User: A tryptophan sits in a loop at this site on leucyl/phenylalanyl-tRNA--protein transferase from Alphaproteobacteria, the target of a 74-residue minibinder.

Target: MLGIFPMSDSRNSEKTYFVNPEQRGVIPIKEFHVSKSLLRLIRKRPFKITLNNAFPEVIKSCATINRTDTWINNEIETLFVQLNKQHYAHSIECWKDDKLVGGIYGIAIGGVYFAESMFSSVSNASKIALVNLVARLWKTGFQLLDVQFLNDHLIQFGAYQIKKTDFKQKLEIAMKIKANLYSIGSTDEDFFDCLSEFLQTNTEMS

Starting binder: MSEEEKYVKEIKKLIKKVVKKLGFDEDSEIIVHIIGRNGDWIKALVEIKDYKKGKYKIVYALVRLPENDVIVNQ

Predicted complex (target, then binder):
Amino acid sequence: MLGIFPMSDSRNSEKTYFVNPEQRGVIPIKEFHVSKSLLRLIRKRPFKITLNNAFPEVIKSCATINRTDTWINNEIETLFVQLNKQHYAHSIECWKDDKLVGGIYGIAIGGVYFAESMFSSVSNASKIALVNLVARLWKTGFQLLDVQFLNDHLIQFGAYQIKKTDFKQKLEIAMKIKANLYSIGSTDEDFFDCLSEFLQTNTEMS
Amino acid sequence: MSEEEKYVKEIKKLIKKVVKKLGFDEDSEIIVHIIGRNGDWIKALVEIKDYKKGKYKIVYALVRLPENDVIVNQ
């Protein structure tokens, strides 16, 4: 049961780098990298973005599409859905033509977001979900974005491994922060405004 | 005893130390579901049940053993 939990949005286009038990994957928030090609895609607004609109469908899709999430069963899904109703578990959804085409979910505690899994049923949907998550974490004051995995897909965004002792220090600092994903508006336009500000401040302008 | 069963036992002990802070009696039933591990941190969903008072809560727990560090949502 216990093991390294890879995240994947494709079987043919990636190498999966499992997080070593002695190290932990993190995604930088302020230094998050967005490629020129992804930036052009973002500007086209290919998907509608929502917060917590379809958490049960997001976790189910992750379990169905990602073979490495087979440990997630109906009981575990039910518990995560209850945590979502209690405002500790959160999802970002990508929609195209009113269909759920991608998403990411995780747990928010203090100033830390623990990313659990993501899925993409059309090209780039998980990337767009991740970028919107990072921009929102930045704007709402989160200090640490933890991932359980490291692969070529995430390395492109500047994800890296840190030693477990360094992770504990970052975790202790970030846990003292009182951050709230709902401290800004969460309409699709609010997501676009947040992402645009993030890119101008942290990636596009520097 | 399997490694998973050992972790479940230790996580229960740590949750019992904080159960009053979560608003539960020390006699509450604790059910641990391990959902992942990355490095020396174990992730679990923990159900806390007080059948006599009808209280129920699910917490997300991060546990570091053998250091006995525990973080739960409050």
């Amino acid at each position: 049961m216990l093991g390294i939990f890879p995240m994947s949005d494709s079987r043919n286009s990636e190498k999966t780098y499992f997080v070593n038990p002695e190290q932990r994957g993190v995604i930088p928030i302020k230094e998050f990298h967005v490629s020129k090609s992804l930036l052009r895609l973002i500007r086209k607004r290919p998907f509608k973005i929502t917060l917590n609109n379809a958490f049960p469908e997001v976790i189910k899709s992750c379990a169905t599409i990602n073979r490495t999430d087979t440990w997630i069963n109906n009981e575990i899904e039910t518990l995560f859905v209850q945590l979502n109703k209690q405002h500790y578990a959160h999802s970002i959804e990508c929609w195209k033509d009113d269909k759920l085409v991608g998403g990411i979910y995780g747990i928010a505690i203090g100033g830390v977001y623990f990313a659990e899994s993501m899925f993409s049923s059309v090209s780039n949907a998980s990337k767009i979900a991740l970028v919107n998550l990072v921009a929102r974490l930045w704007k709402t004051g989160f200090q640490l974005l933890d991932v359980q995995f490291l692969n070529d897909h995430l390395i492109q965004f500047g994800a890296y491994q840190i030693k477990k002792t360094d992770f504990k220090q970052k975790l202790e600092i970030a846990m003292k922060i009182k951050a709230n994903l709902y401290s800004i508006g969460s309409t699709d336009e609010d997501f676009f405004d947040c992402l645009s500000e993030f890119l101008q401040t942290n990636t596009e302008m520097s | 005893m399997s490694e998973e069963e050992k972790y479940v036992k230790e996580i229960k002990k740590l949750i019992k130390k904080v159960v009053k802070k979560l608003g539960f009696d020390e006699d509450s039933e604790i059910i641990v579901h391990i959902i992942g591990r990355n490095g020396d941190w174990i992730k679990a969903l923990v159900e806390i049940k007080d059948y006599k008072k009808g209280k129920y809560k699910i917490v997300y727990a991060l546990v570091r053993l053998p250091e006995n560090d525990v973080i739960v949502n409050q």

How are the variants judged?

Advisor: Each is made from the running best and compared with it. All structures and binding effects here are computed rather than measured.

User: What does Ile58→Val do in the binder's third strand?

Advisor: It is predicted to boost binding and becomes the running best. Both side chains rest against target Leu79, Gln82 and Leu83, so valine may simply fit this helix more comfortably.

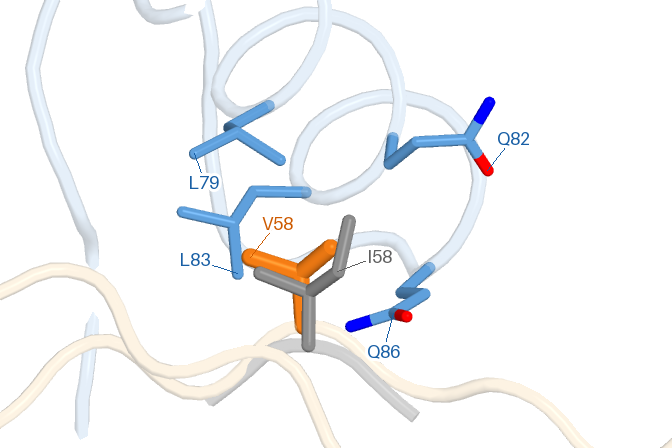
Ile58→Val beside target Leu79, Gln82 and Leu83, with the old side chain gray, the new one orange and target residues blue. Here and below, any dashes link polar atoms that lie close in one sampled model; the text follows the consensus of the predictions, so the two can differ.

User: And Ile35→Asp, in the first strand?

Advisor: Predicted binding diminishes sharply. Isoleucine nestles against target Trp71, Ile76 and Phe80, whereas the variant cannot be placed reliably. Burying a charge in that oily patch is probably costly.

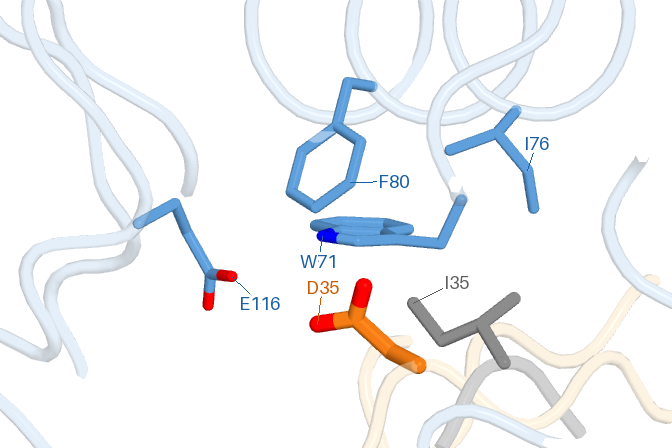
Ile35→Asp among target Trp71, Ile76 and Phe80.

User: What about Asp40→Asn, in a loop?

Advisor: This is predicted to diminish binding greatly, leaving no dependable pose. Losing the charge may weaken attraction to target Lys164, but the aspartate only grazes it in the running best, so contacts hardly explain the size of the loss.

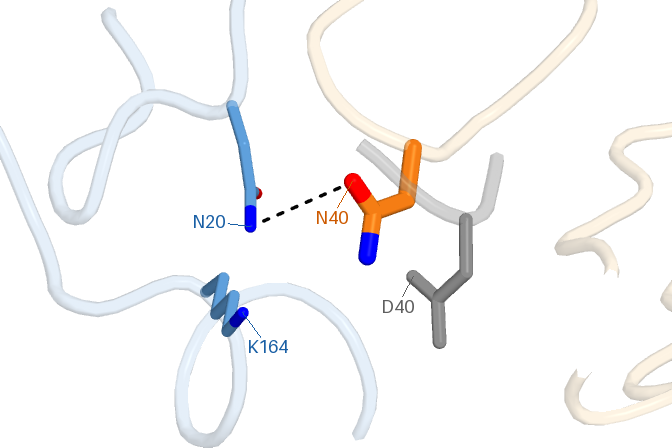
Asp40→Asn near target Asn20 and Lys164.

User: How does Asn38→Met/Leu45→Phe/Arg64→Glu fare?

Advisor: Modelled binding is greatly diminished. Binder Asn38 hydrogen-bonds to the backbone of target Gln148, which methionine's side chain cannot reproduce. Binder Leu45 meets target Ile76, Leu79 and Phe80, and binder Arg64 lies against target Lys168. The new pose is uncertain, and no single substitution can be blamed.

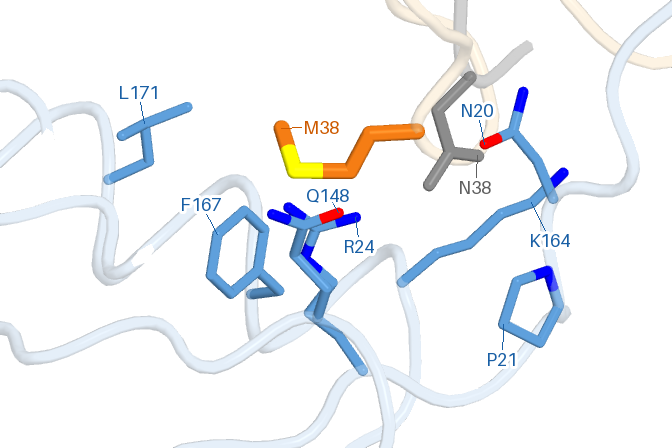
Asn38→Met with target Arg24 and Gln148.

User: And Leu45→Tyr/Glu47→Met/Tyr56→Met?

Advisor: Together they are predicted to diminish binding steeply. The original residues cover the target helix around Leu79 and Gln82, and the variant has no trustworthy placement. Tyrosine might crowd position 45, though its effect is not isolated.

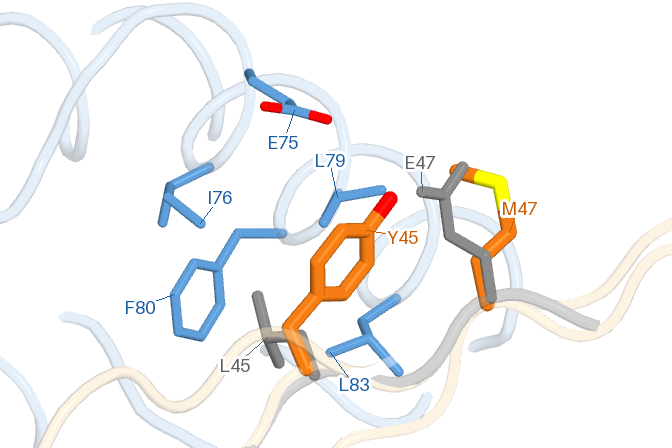
Leu45→Tyr/Glu47→Met laid onto the earlier pose, beside target Glu75, Leu79 and Phe80.

User: What happens with Val58→Ile/Val72→Ile/Asn73→Ile?

Advisor: Binding is expected to diminish greatly, and the pose becomes unreliable. The variant undoes the favorable valine at 58, enlarges a residue that only brushes target Ile109, and removes an amide beside target Tyr88 and Ile109. Their shares of the loss are unknown.

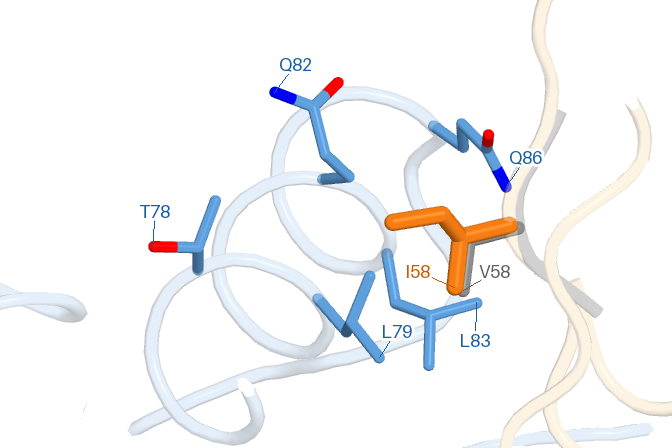
Val58→Ile laid onto the earlier pose, near target Leu79, Gln82 and Leu83.

User: What about Tyr60→Lys, in the third strand?

Advisor: It is predicted to diminish binding severely. Tyrosine touches target Leu83 and Ile107 while hydrogen-bonding to target Glu116. Lysine could in principle pair with that glutamate, yet no credible pose emerges, suggesting that the ring matters.

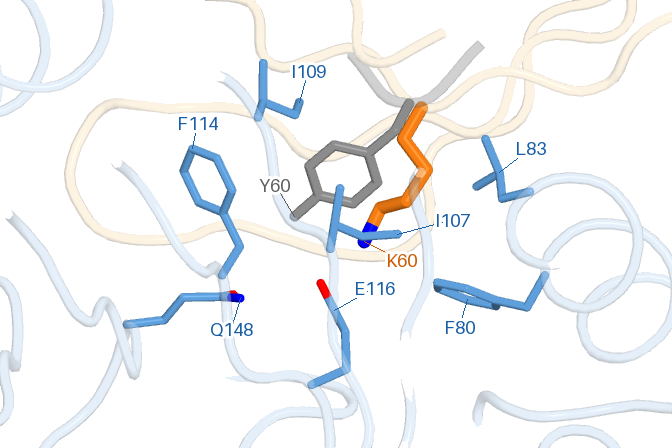
Tyr60→Lys laid onto the earlier pose, among target Leu83, Ile107 and Glu116.

User: And Arg64→Asp, further along that strand?

Advisor: Predicted binding gets a large boost, making this the running best. Arginine holds a positive charge close to target Lys168. In a shifted pose, aspartate forms salt bridges with both target Lys164 and Lys168, apparently turning repulsion into attraction.

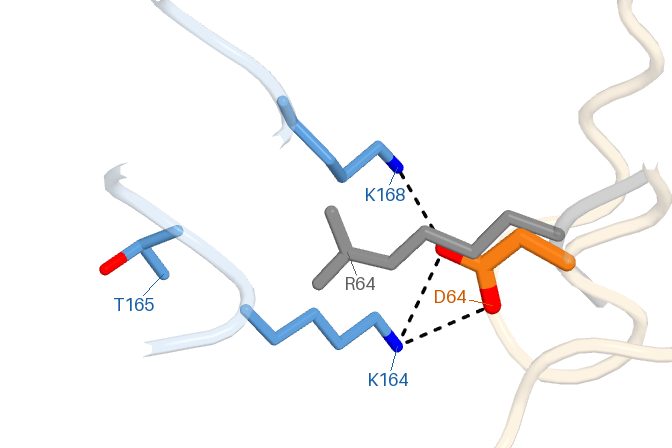
Arg64→Asp beside target Lys164 and Lys168.

User: How does Arg37→Lys/Tyr56→Lys/Tyr60→Lys compare?

Advisor: It greatly diminishes computed binding. Binder Lys60 still reaches target Ile107 and Phe114, but the hydrogen bond to target Glu116 disappears. Position 37 leaves target Phe5, and position 56 loses a marginal contact. The loss agrees with Tyr60→Lys alone, though the others may contribute.

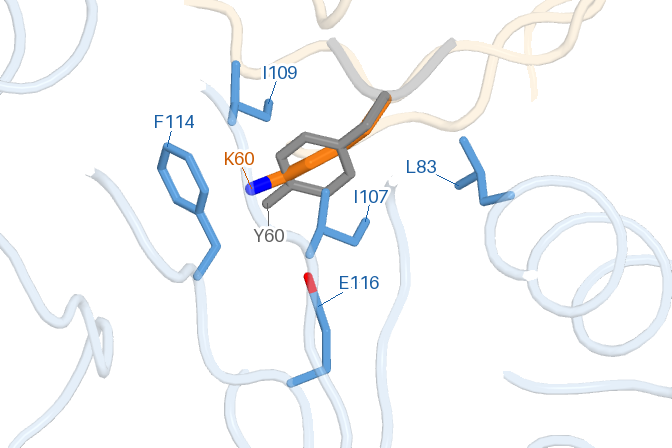
Tyr60→Lys with target Ile107, Phe114 and Glu116.

User: And Leu45→Met/Asp64→Tyr/Ile71→Trp?

Advisor: The combination is predicted to diminish binding heavily. The pose moves, with methionine adding contact with target Leu83 and tryptophan with target Lys168. Position 64 gives up its salt bridges, a plausible but unisolated cause, even though binder Glu67 now pairs with target Lys168.

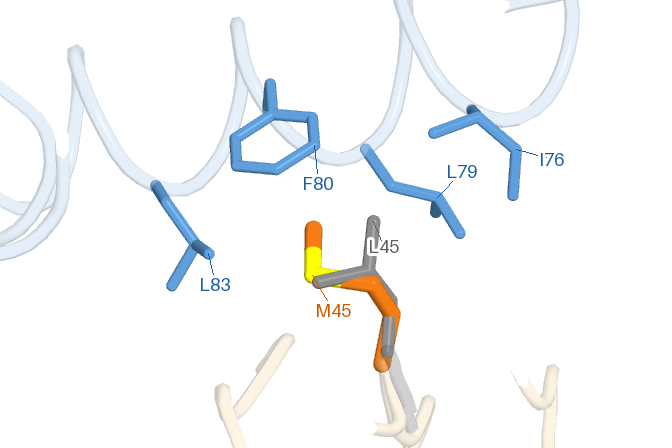
Leu45→Met against target Leu79, Phe80 and Leu83.

User: What does Val58→Thr do?

Advisor: Predicted binding is about the same, so valine stays. Threonine has a similar shape, keeps the contacts with target Leu79 and Leu83, and hydrogen-bonds to target Gln82. That bond may only repay the cost of taking its hydroxyl out of water.

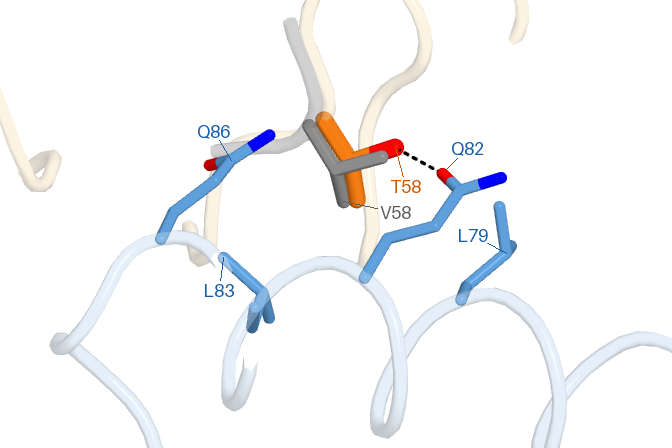
Val58→Thr beside target Leu79, Gln82 and Leu83.

User: What about His33→Tyr/Asn38→Tyr/Lys43→Gln?

Advisor: Modelled binding holds level, and the variant is not kept. Binder Tyr33 adds a hydrogen bond to target Glu75, while binder Tyr38 trades the bond to target Gln148's backbone for packing. Binder Gln43 replaces a salt bridge to target Glu116 with hydrogen bonds to it and target Arg24. Gains and losses may cancel.

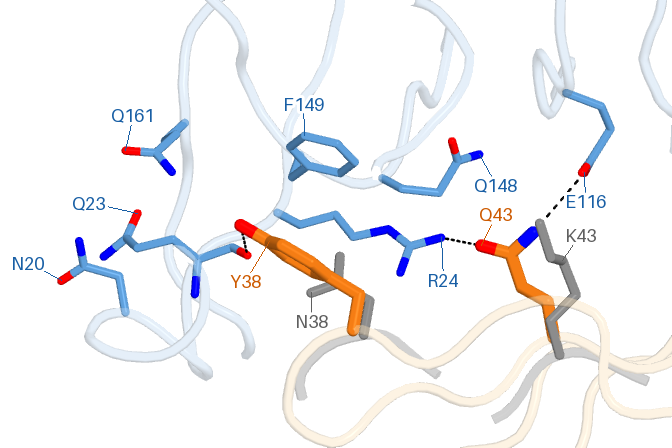
Asn38→Tyr/Lys43→Gln among target Arg24, Glu116, Gln148 and Phe149.

User: And Val8→Lys/Val59→Lys/Asp69→Glu?

Advisor: This variant is predicted to boost binding, and all three substitutions enter the running best. Position 8 has no lasting target contact, position 59 still skims target Leu83, and the longer glutamate retains the salt bridge to target Lys168. The pose adjusts, bringing binder Lys57 against target Gln86, but the contacts single out no cause.

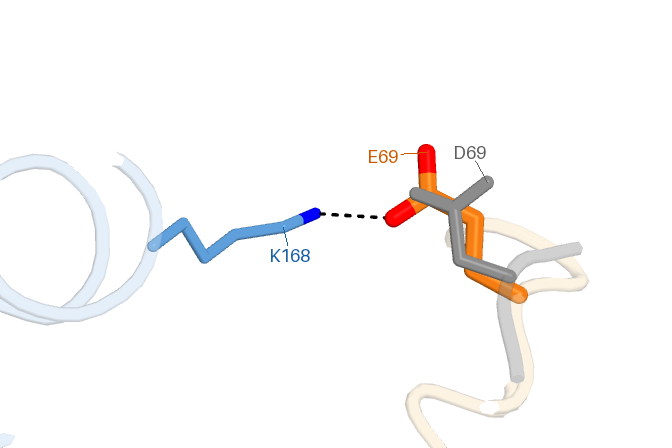
Asp69→Glu beside target Lys168.

User: What about Glu4→Trp, in the binder's helix?

Advisor: Expected binding is essentially unchanged, and glutamate remains. Neither residue engages the target consistently, so the large ring seems to have nothing to grip.

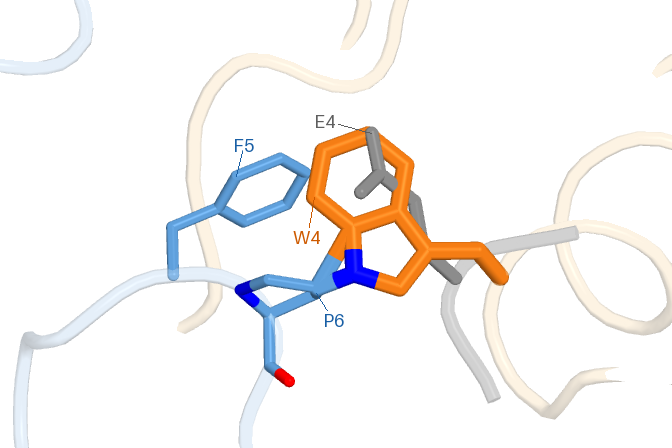
Glu4→Trp with target Phe5 and Pro6.

User: How does Leu45→Ile fare in the second strand?

Advisor: It is predicted to diminish binding. Both isomers contact target Leu79 and Phe80, but binder His33 loses touch with target Glu75, and binder Lys57 with target Gln86. Branching nearer the backbone may alter how the sheet sits on the target helix.

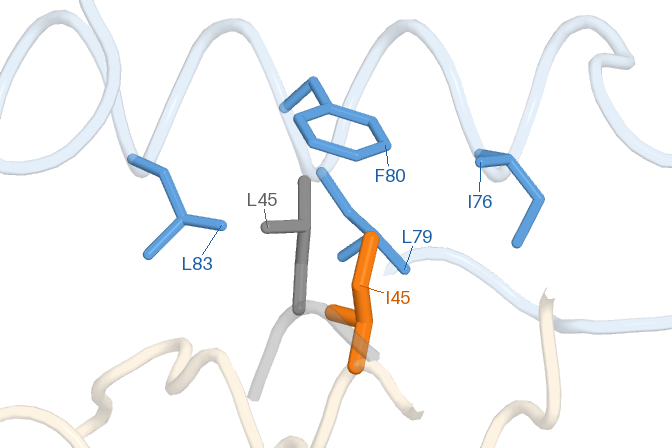
Leu45→Ile against target Leu79 and Phe80.

User: And Gly36→Leu, in the first strand?

Advisor: Computed binding diminishes. Glycine scarcely reaches target Met7, whereas leucine meets target Gly3, Ile4, Phe5 and Gln148. Meanwhile, binder Trp41 parts from target Arg24, so the added bulk may disturb the neighboring fit.

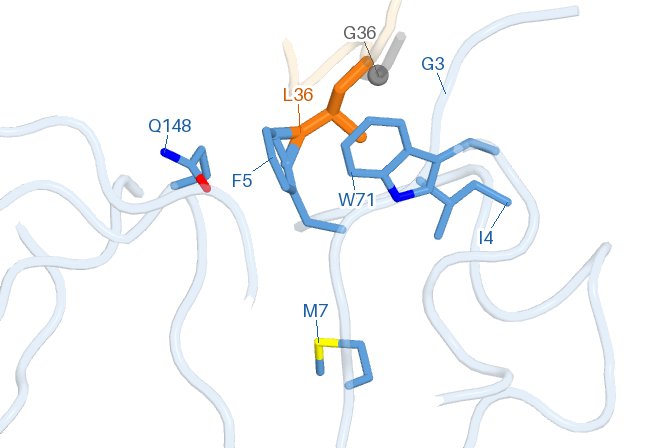
Gly36→Leu among target Gly3, Ile4, Phe5 and Gln148.

User: What does Asn73→Asp do near the binder's C-terminus?

Advisor: The substitution is expected to diminish binding. Either residue lies against target Tyr88 and Ile109, so the contacts do not explain it. A charge may suit those largely nonpolar neighbors less than a neutral amide does.

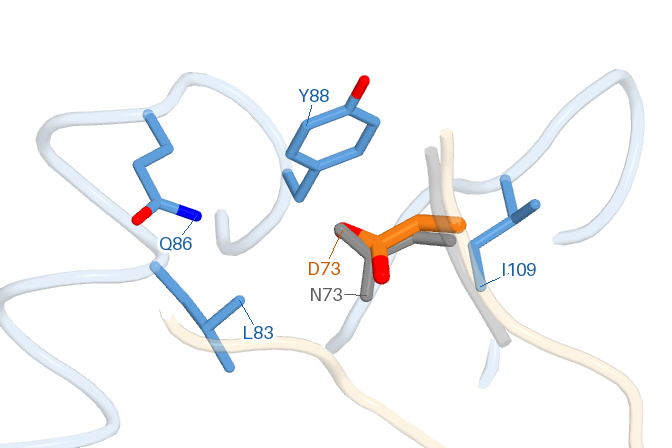
Asn73→Asp beside target Tyr88 and Ile109.

User: And Lys43→Arg, in the second strand?

Advisor: Predicted binding barely moves, so lysine stays. Despite a shift in pose, arginine preserves the salt bridge to target Glu116 and the hydrogen bond to target Gln148, apparently doing the same job.

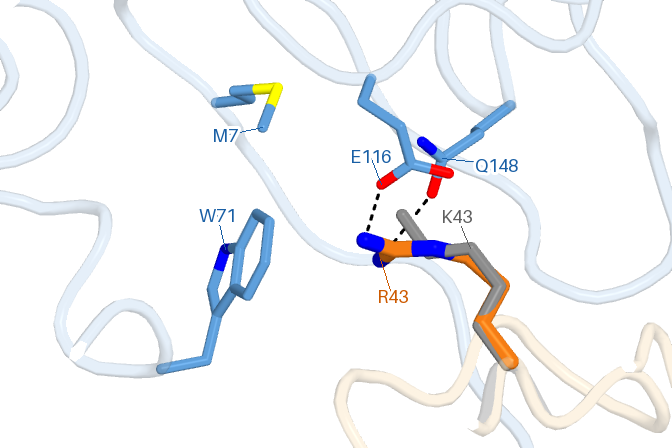
Lys43→Arg near target Glu116 and Gln148.

User: Which design is best overall?

Advisor: The one carrying Val8→Lys/Ile58→Val/Val59→Lys/Arg64→Asp/Asp69→Glu, which is predicted to bind far better than the start.

Its sequence: MSEEEKYKKEIKKLIKKVVKKLGFDEDSEIIVHIIGRNGDWIKALVEIKDYKKGKYKVKYALVDLPENEVIVNQ

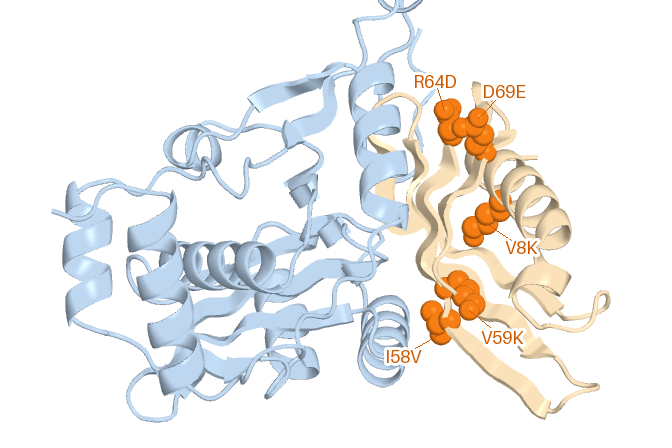
The final complex, with the target pale blue, the binder pale orange and side chains that differ from the start as orange spheres.

User: What does this target want from a binder?

Advisor: The predictions favor a sheet with closely fitted nonpolar side chains: binder Ile35 against target Trp71, Ile76 and Phe80, binder Leu45 against target Leu79 and Phe80, and a small valine or threonine at 58. Binder Tyr60 combines ring packing with a hydrogen bond to target Glu116, which also accepts lysine or arginine at binder position 43.

Across the site, they favor acidic binder residues at 40, 64 and 69 facing target Lys164 and Lys168, with the clearest gain at 64. Binder Trp41 and Ile71 cover the nearby target helix, though neither is varied alone.

They disfavor aspartate at 35 or 73, asparagine at 40, lysine at 60, arginine at 64, isoleucine at 45 or 58, and leucine in place of binder Gly36. Extra contacts alone do not ensure stronger predicted binding.